Our target was the sporulation initiation factor Spo0A C-terminal domain-containing protein from Oscillospiraceae.

Target sequence: MSVIYDMLRYVGVGPQYRGYRYLSVAVELVIQHGGGDVQVTKAIYPAIAQRYNTTGDCVERDIRTAIRRAWESGGQETLSALAGHPLEQRPTNRQFICLLADQLRRAAQESPVGMLWVQLLTEE

Starting minibinder: NPILTRIFGVKSLLRDMKEELEELKPKASDSDKAQIDELMDEIDSLLAMADEVLTKTGDDSGIIAVIEESRPFKKKFRKFVRKVKKELQ

The predicted pose of the binder on its target:
Amino acid sequence: MSVIYDMLRYVGVGPQYRGYRYLSVAVELVIQHGGGDVQVTKAIYPAIAQRYNTTGDCVERDIRTAIRRAWESGGQETLSALAGHPLEQRPTNRQFICLLADQLRRAAQESPVGMLWVQLLTEE
Amino acid sequence: NPILTRIFGVKSLLRDMKEELEELKPKASDSDKAQIDELMDEIDSLLAMADEVLTKTGDDSGIIAVIEESRPFKKKFRKFVRKVKKELQ
């Protein structure tokens, strides 16, 4: 199970939601693009829709539903912990995706090699 | 929050290690199979500890403890896998 899936579960987004897999792909794509600029999330929905044989509107809706359900069931606390500061409002799809992507990018940059998560436990 | 994010990396590493052991086990000698099972049990224990600390928001010291306990295990794991792979060549 990937690091992204573990983070999603931690904030209350589980595999029972269709948006779970969409969010994993969305976060990965934002990391590959070097972060979440203004237009990245708009470009992501068609790419996900093509992969999963659905529409961009369905992708957007399923992501929004997963975030809303997680927020209502305790996700505010866990997402705030992940962000490192209180979140007073439920994030938009874009804000949620970019938050997770930024956390993973920053953690990868803490390694001297700027490499994969598996290297966090390497040389002492 | 870099400490919290690091535990997800540790969990991913532990699962990759377990997957490597599962792939190695059918090729290993009978004595090495027993050691592989012990290592997989230790991985499951570390994963359970990681899951436990993640149920407690803001428990940075617990997260650090899991990371620090995983380090000597990783060293033991790498040494054993190197030995077994050398035997199979």

Every structure and outcome here was computed, and none was checked by experiment.

## Position 1

We began by changing the binder's asparagine 1 to isoleucine, and the variant was predicted to perform on par with the starting design. Asn1 had hydrogen-bonded to the target's Ala81, Leu82 and Gln103. Ile1 lay against Ala107 and Glu110 instead, apparently an even trade, and was not kept.

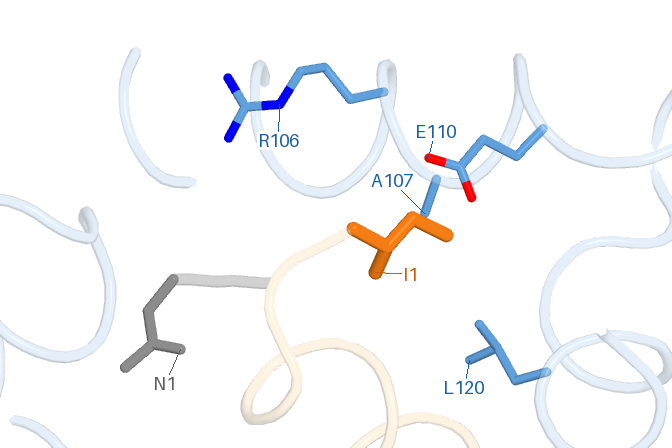
Asparagine 1 to isoleucine near the target's Ala107 and Glu110, with the old binder overlaid on the new pose, the old side chain gray, the new one orange and target residues blue. Dashes in these pictures mark polar contacts in a single prediction; the text goes by what most predictions agree on, which may be fewer bonds.

## Position 6

With arginine 6 to methionine, in the binder's first helix, predicted recognition was better. Arg6 had only grazed the target's Trp117. Met6 nestled against Ala107, Val113 and Trp117, and its backbone hydrogen-bonded to Trp117. The pose shifted, bringing the binder's third helix against the target's Val113 and Leu116. An uncharged side chain probably suited this greasy patch, and the variant became the working design.

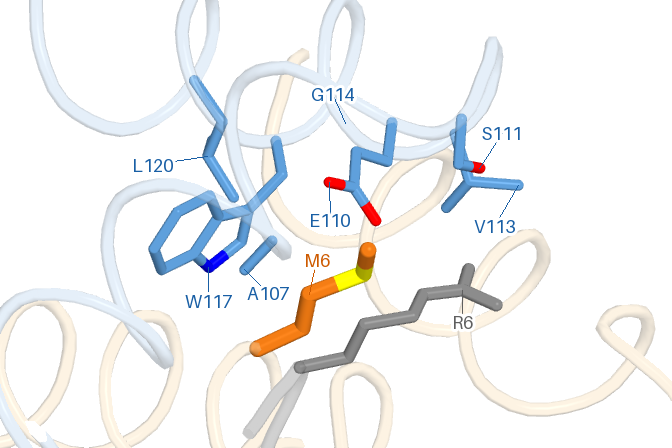
Arginine 6 to methionine, with the target's Ala107, Val113 and Trp117.

## Positions 13, 16 and 74

Combining leucine 13 to arginine, aspartate 16 to alanine and lysine 74 to alanine brought a predicted loss of affinity. Leu13 had touched the target's Leu120 and Leu121, whereas Arg13 kept only Leu121. The alanines gave up hydrogen bonds from Asp16 to the target's Ser2 and from Lys74 to the backbone of Leu120 and Glu123. Any of these losses could have mattered, and we kept none of the substitutions.

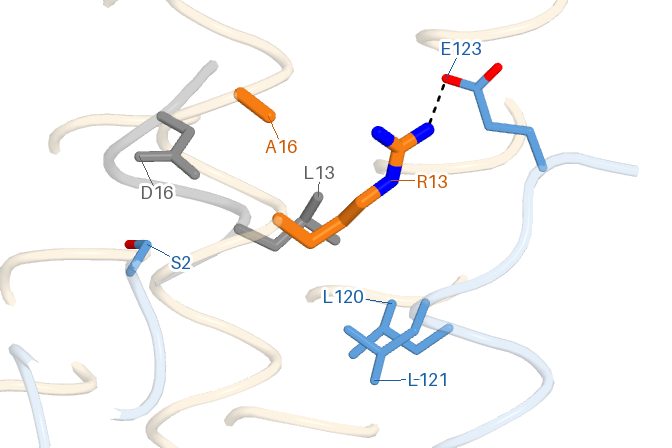
Leucine 13 to arginine and aspartate 16 to alanine, with the target's Ser2, Leu120 and Leu121.

## Positions 5 and 70

Threonine 5 to valine with serine 70 to valine was probably neutral for predicted binding. Val5 retained the threonine's contacts with the target's Leu104 and Ala107 and added Gln103 and Trp117. Val70 met Leu120, as the serine had. Neither hydroxyl seemed essential, and the working design stayed unchanged.

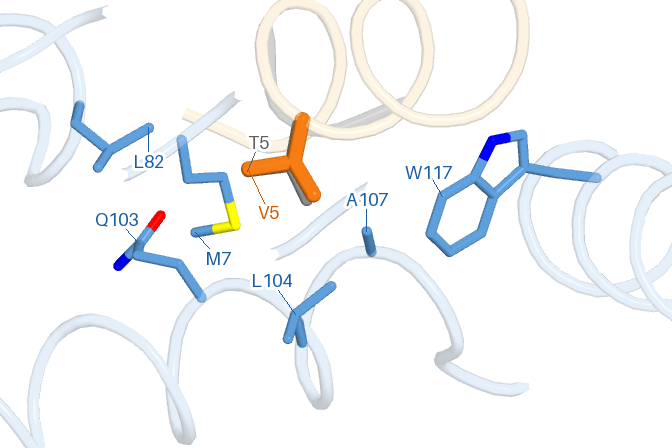
Threonine 5 to valine, with the target's Gln103, Leu104, Ala107 and Trp117.

## Position 13

In the modelled complex, the leucine 13 to asparagine variant bound far less favorably than the working design. Asn13 still touched the target's Leu121, but swapped its nonpolar contact with Leu120 for a hydrogen bond to that residue's backbone. The binder's Ile67 and Ser70 also lost Leu120. A polar amide was probably a poor partner for these leucines, so Leu13 stayed.

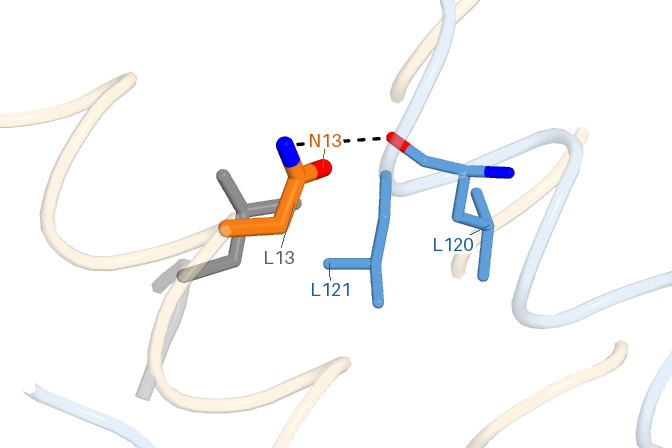
Leucine 13 to asparagine, with the target's Leu120 and Leu121.

## Positions 12, 16 and 78

The next variant carried serine 12 to asparagine, aspartate 16 to asparagine and arginine 78 to lysine, and was predicted to perform far worse. Ser12 and Asp16 had hydrogen-bonded to the target's Val3 backbone and Ser2, respectively, while Arg78 had only brushed Glu124. The variant could not be placed reliably, so we could not see what had broken, and it was dropped.

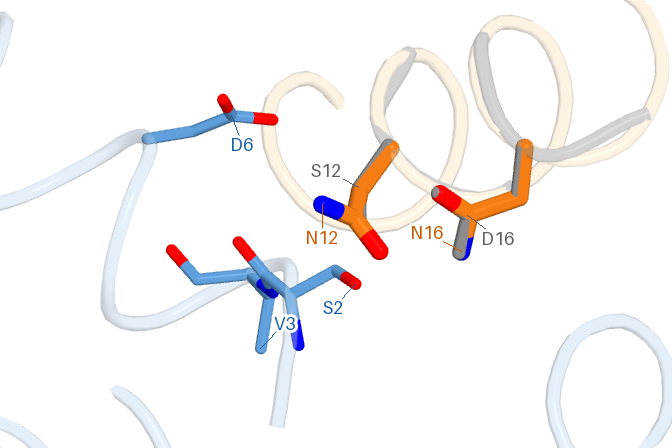
Serine 12 to asparagine and aspartate 16 to asparagine, overlaid on the earlier pose near the target's Ser2, Val3 and Asp6.

## Position 8

With phenylalanine 8 to serine, predicted recognition was much poorer. The ring had rested against the target's Asp6, Met7 and Tyr10, and without it no dependable binding arrangement emerged. Serine was presumably too small and polar to cover that surface, and we discarded it.

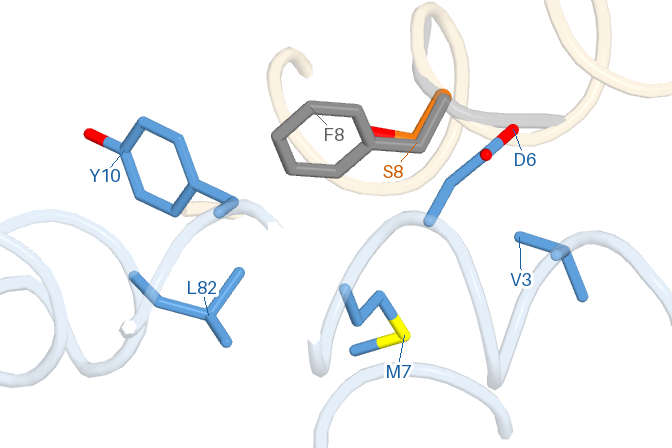
Phenylalanine 8 to serine, overlaid on the earlier pose near the target's Asp6, Met7 and Tyr10.

## Positions 2, 60 and 75

Proline 2 to threonine, aspartate 60 to glutamate and lysine 75 to arginine together gave a predicted gain in affinity. Pro2 had skimmed the target's Gln103 and Ala107, whereas Thr2 settled against Arg106 and Ala107. Glu60 kept the aspartate's contact with Val113, and position 75 still had no lasting partner. The binder's Arg78 also gained a hydrogen bond to the target's Glu124 backbone. Closer packing at position 2 may have helped, but it was never isolated, and all three substitutions entered the working design.

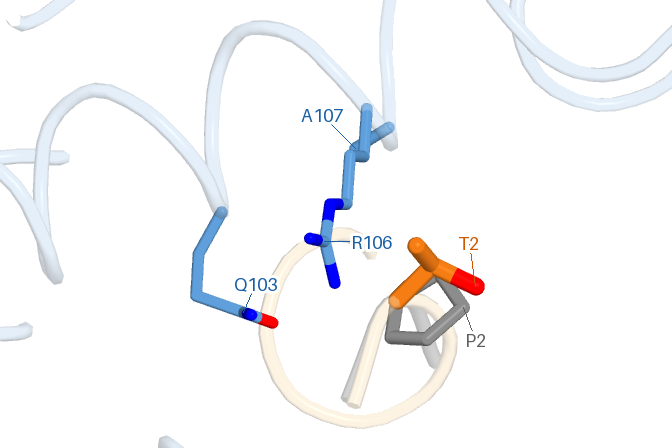
Proline 2 to threonine, with the target's Gln103, Arg106 and Ala107.

## Positions 4, 15 and 67

Leucine 4 to alanine, arginine 15 to tyrosine and isoleucine 67 to threonine made what was probably a much worse binder, by prediction. Leu4 had leaned on the target's Tyr10, Ala81 and Leu82, a patch that alanine hardly reached. Tyr15 replaced a salt bridge to Asp6 with a hydrogen bond and touched Val3. Thr67 kept Leu116 and Leu120 but lost Trp117. Shrinking nonpolar side chains on both helices plausibly contributed, and the set was dropped.

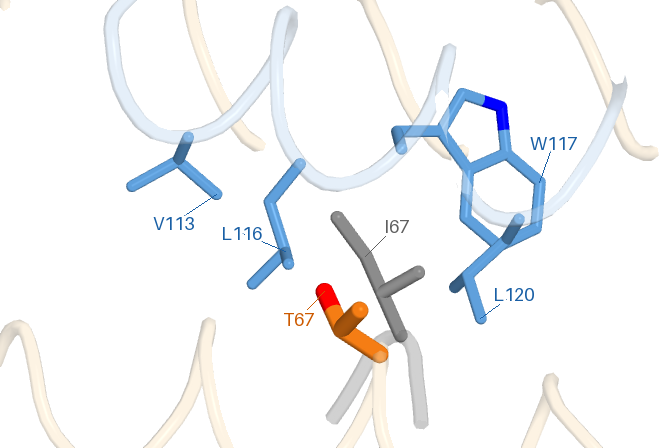
Isoleucine 67 to threonine, with the target's Leu116, Trp117 and Leu120.

## Positions 8 and 52

In the modelled complex, the variant with phenylalanine 8 to isoleucine and glutamate 52 to aspartate bound more favorably. Phe8 had by then been touching the target's Met7, Tyr10 and Leu82; Ile8 met Asp6, Met7 and Tyr10. The binder's Thr5 also reached Met7, while position 52 made no steady contact in either form. Set beside the serine result, this suggested that position 8 needed nonpolar bulk but no ring. We carried both substitutions forward.

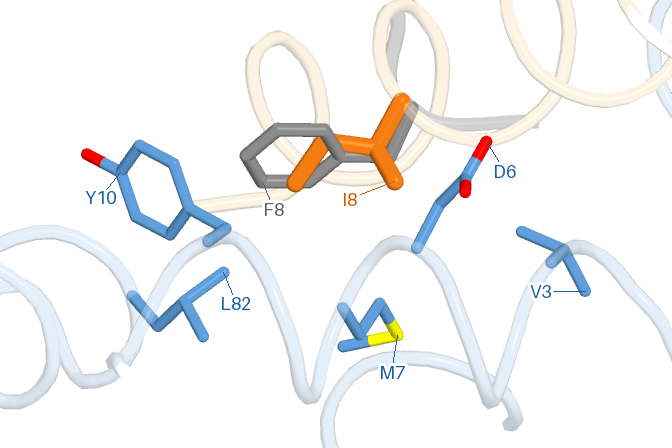
Phenylalanine 8 to isoleucine, with the target's Asp6, Met7, Tyr10 and Leu82.

## Positions 6 and 15

Methionine 6 to serine with arginine 15 to tryptophan was predicted to perform far worse than the working design. Ser6 held on to the target's Trp117, backbone hydrogen bond included, but lost Ala107 and Val113. Position 15 had no stable contact before or after. The vacated space at position 6 was the likelier cause, though the pairing left that unproven. Neither was kept.

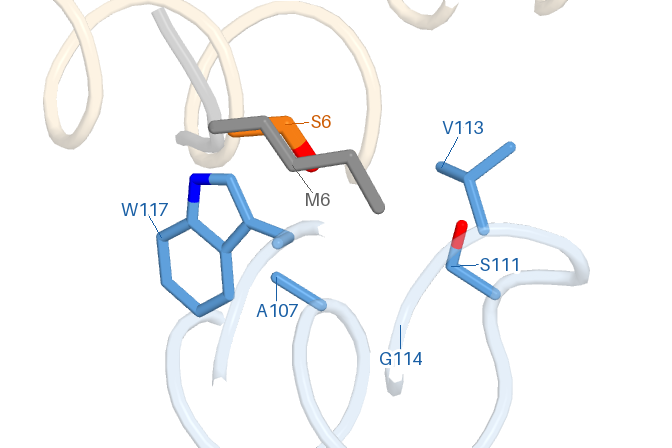
Methionine 6 to serine, with the target's Ala107, Val113 and Trp117.

## Positions 5 and 12

With threonine 5 to tyrosine and serine 12 to tyrosine, predicted recognition was far poorer. Thr5 had sat among the target's Met7, Leu104, Ala107 and Trp117, and Ser12 against Asp6. No trustworthy pose was found for the variant. One or both rings may have been too large for these snug sites, so the small residues stayed.

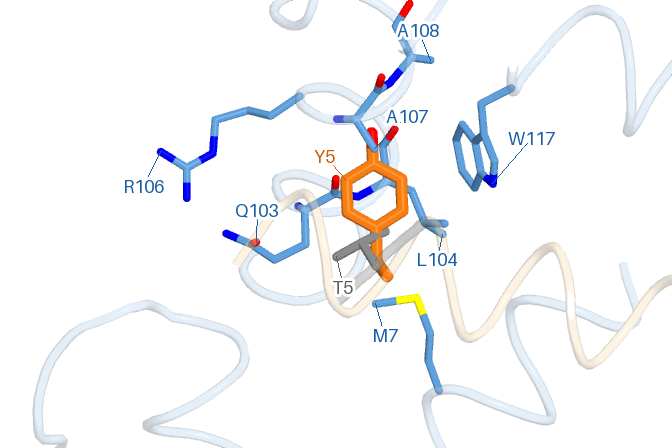
Threonine 5 to tyrosine, overlaid on the earlier pose near the target's Met7, Leu104, Ala107 and Trp117.

## Positions 6, 68 and 82

Methionine 6 to glutamate, glutamate 68 to aspartate and arginine 82 to asparagine caused a large predicted loss of affinity. Glu6 only brushed the target's Ser111 and Trp117, giving up methionine's packing and backbone hydrogen bond. The other substitutions removed faint contacts with Leu116 and Glu124. As with the original arginine, a charge at position 6 probably suited the patch poorly, although it was not tested alone here. We dropped the variant.

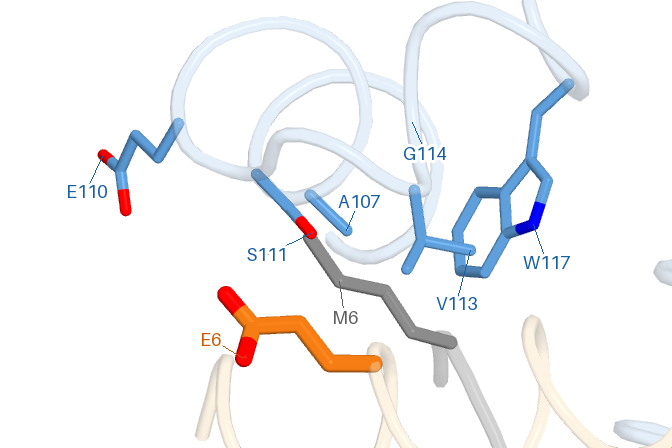
Methionine 6 to glutamate, with the target's Ala107, Ser111, Val113 and Trp117.

## Position 6

Methionine 6 to tyrosine, on its own, was probably a neutral change in predicted binding. Tyr6 preserved the contacts with the target's Ala107, Val113 and Trp117, and added hydrogen bonds to Ser111 and the backbone of Ala107 and Gly114. Meanwhile the binder's Thr2 lost the target's Arg106, and Thr5 lost Met7, perhaps offsetting those additions. The site evidently had room for a ring, but we kept methionine.

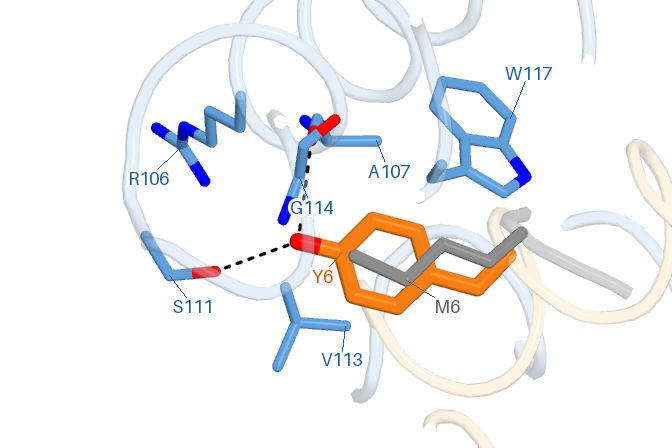
Methionine 6 to tyrosine, with the target's Ala107, Ser111, Val113, Gly114 and Trp117.

## Position 67

In the modelled complex, the isoleucine 67 to tyrosine variant bound much less favorably. From the third helix, Ile67 had pressed against the target's Leu116, Trp117 and Leu120. Tyr67 kept the leucines and hydrogen-bonded to Gln119, but lost Trp117, as threonine had. The binder's Arg71 also lost its hydrogen bond to the target's Leu116 backbone. A compact aliphatic shape seemed to fit better, and isoleucine stayed.

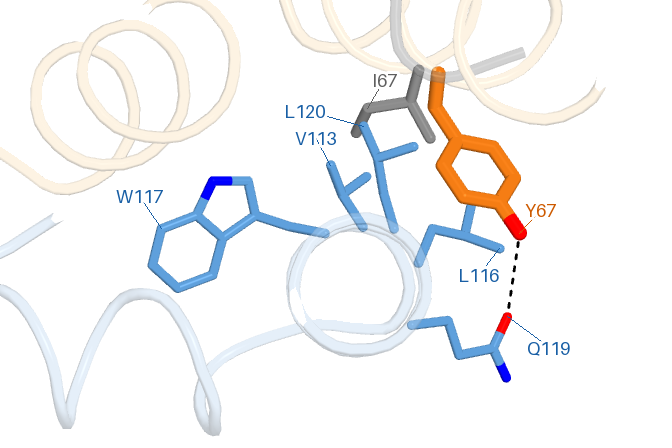
Isoleucine 67 to tyrosine, with the target's Leu116, Trp117, Gln119 and Leu120.

## Position 63

Isoleucine 63 to serine was predicted to perform far worse than the working design, and left the pose uncertain. Ile63 had made only glancing contact with the target's Val113, too little to explain so large an effect. It may have helped hold the binder's own helices together, and we retained it.

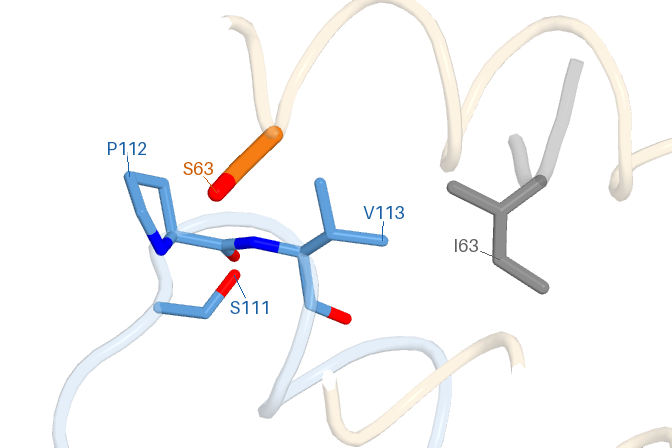
Isoleucine 63 to serine, overlaid on the earlier pose near the target's Pro112 and Val113.

## Position 13

With leucine 13 to valine, predicted recognition improved. Val13 touched the target's Leu120 and Leu121, just as leucine had. The binder's Val10 now reached Leu120, Thr5 met Gln103, and Arg71 moved its hydrogen bond from the Leu116 backbone to Gln119. Unlike asparagine or arginine, valine kept the site nonpolar, and its smaller size may have let the helix sit closer. It joined the working design.

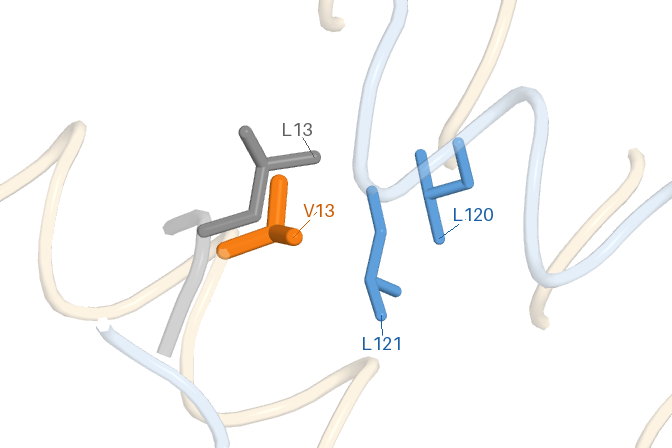
Leucine 13 to valine, with the target's Leu120 and Leu121.

## Positions 62 and 71

Glycine 62 to alanine with arginine 71 to isoleucine gave a predicted affinity gain. Arg71 had touched the target's Gln119 and Leu120, with a hydrogen bond to Gln119 and a salt bridge to Glu123. Ile71 gave up those polar links and lay across Leu116, Gln119 and Leu120. Position 62 stayed clear of the target, though alanine generally steadies a helix better than glycine. Either effect could have helped, and both substitutions were carried forward.

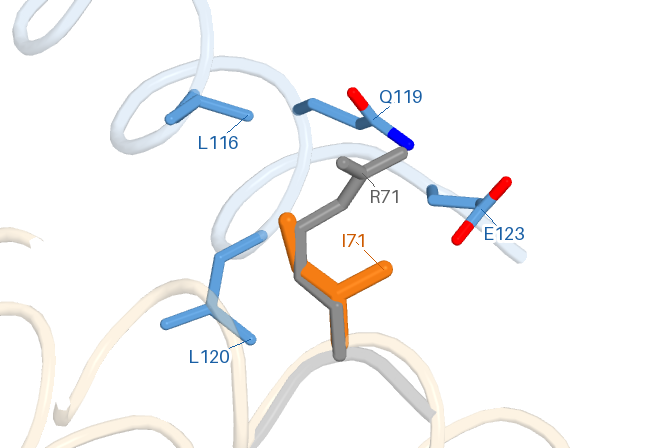
Arginine 71 to isoleucine, with the target's Leu116, Gln119, Leu120 and Glu123.

## Position 63

Isoleucine 63 to methionine was probably neutral for predicted binding. Met63 made fuller contact with the target's Val113 than isoleucine had, to no evident benefit. Together with the serine result, this suggested that a sizeable nonpolar residue mattered more here than the contact itself. The working design kept isoleucine.

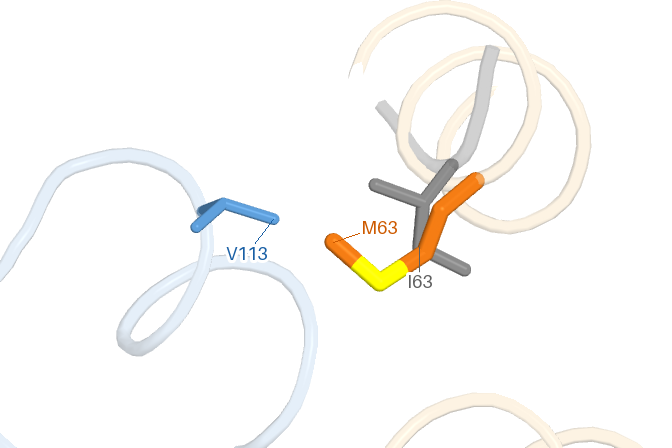
Isoleucine 63 to methionine, with the target's Val113.

## What the predictions favored

The best design overall was the variant that introduced Ala62 and Ile71, on top of Thr2, Met6, Ile8, Val13, Asp52, Glu60 and Arg75. It had a confidently modelled interface and was predicted to bind far better than the starting design.

Final sequence: NTILTMIIGVKSVLRDMKEELEELKPKASDSDKAQIDELMDEIDSLLAMADDVLTKTGDESAIIAVIEESIPFKRKFRKFVRKVKKELQ

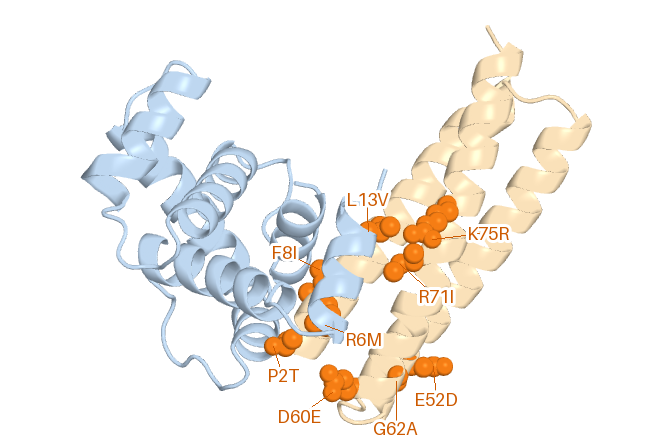
The whole final complex, with the target pale blue, the binder pale orange and side chains that differ from the start as orange spheres.

The predictions favored a largely nonpolar interface carried by the binder's first and third helices. On the first, they favored a long, uncharged side chain at position 6, methionine or tyrosine, against the target's Ala107, Val113 and Trp117. Position 8 suited nonpolar bulk such as isoleucine against Met7 and Tyr10, and position 13 suited valine against Leu120 and Leu121. On evidence from combined substitutions, position 4 was best left as leucine, and positions 5 and 12 small.

On the third helix, they favored isoleucine at 67 against the target's Leu116 and Trp117, and isoleucine or methionine at 63. Isoleucine at 71 also belonged to a favored pair. Around this core, the best design made polar contacts through its Asn1, Ser12, Asp16, Lys74, Arg75 and Arg82, though Asn1 proved replaceable.

The predictions disfavored serine at 8 or 63, asparagine at 13 and tyrosine at 67. With less certainty, they also argued against charged or very small residues at 6 and rings at 5 and 12. Above all, they disfavored trading a well-fitted nonpolar contact for a new hydrogen bond.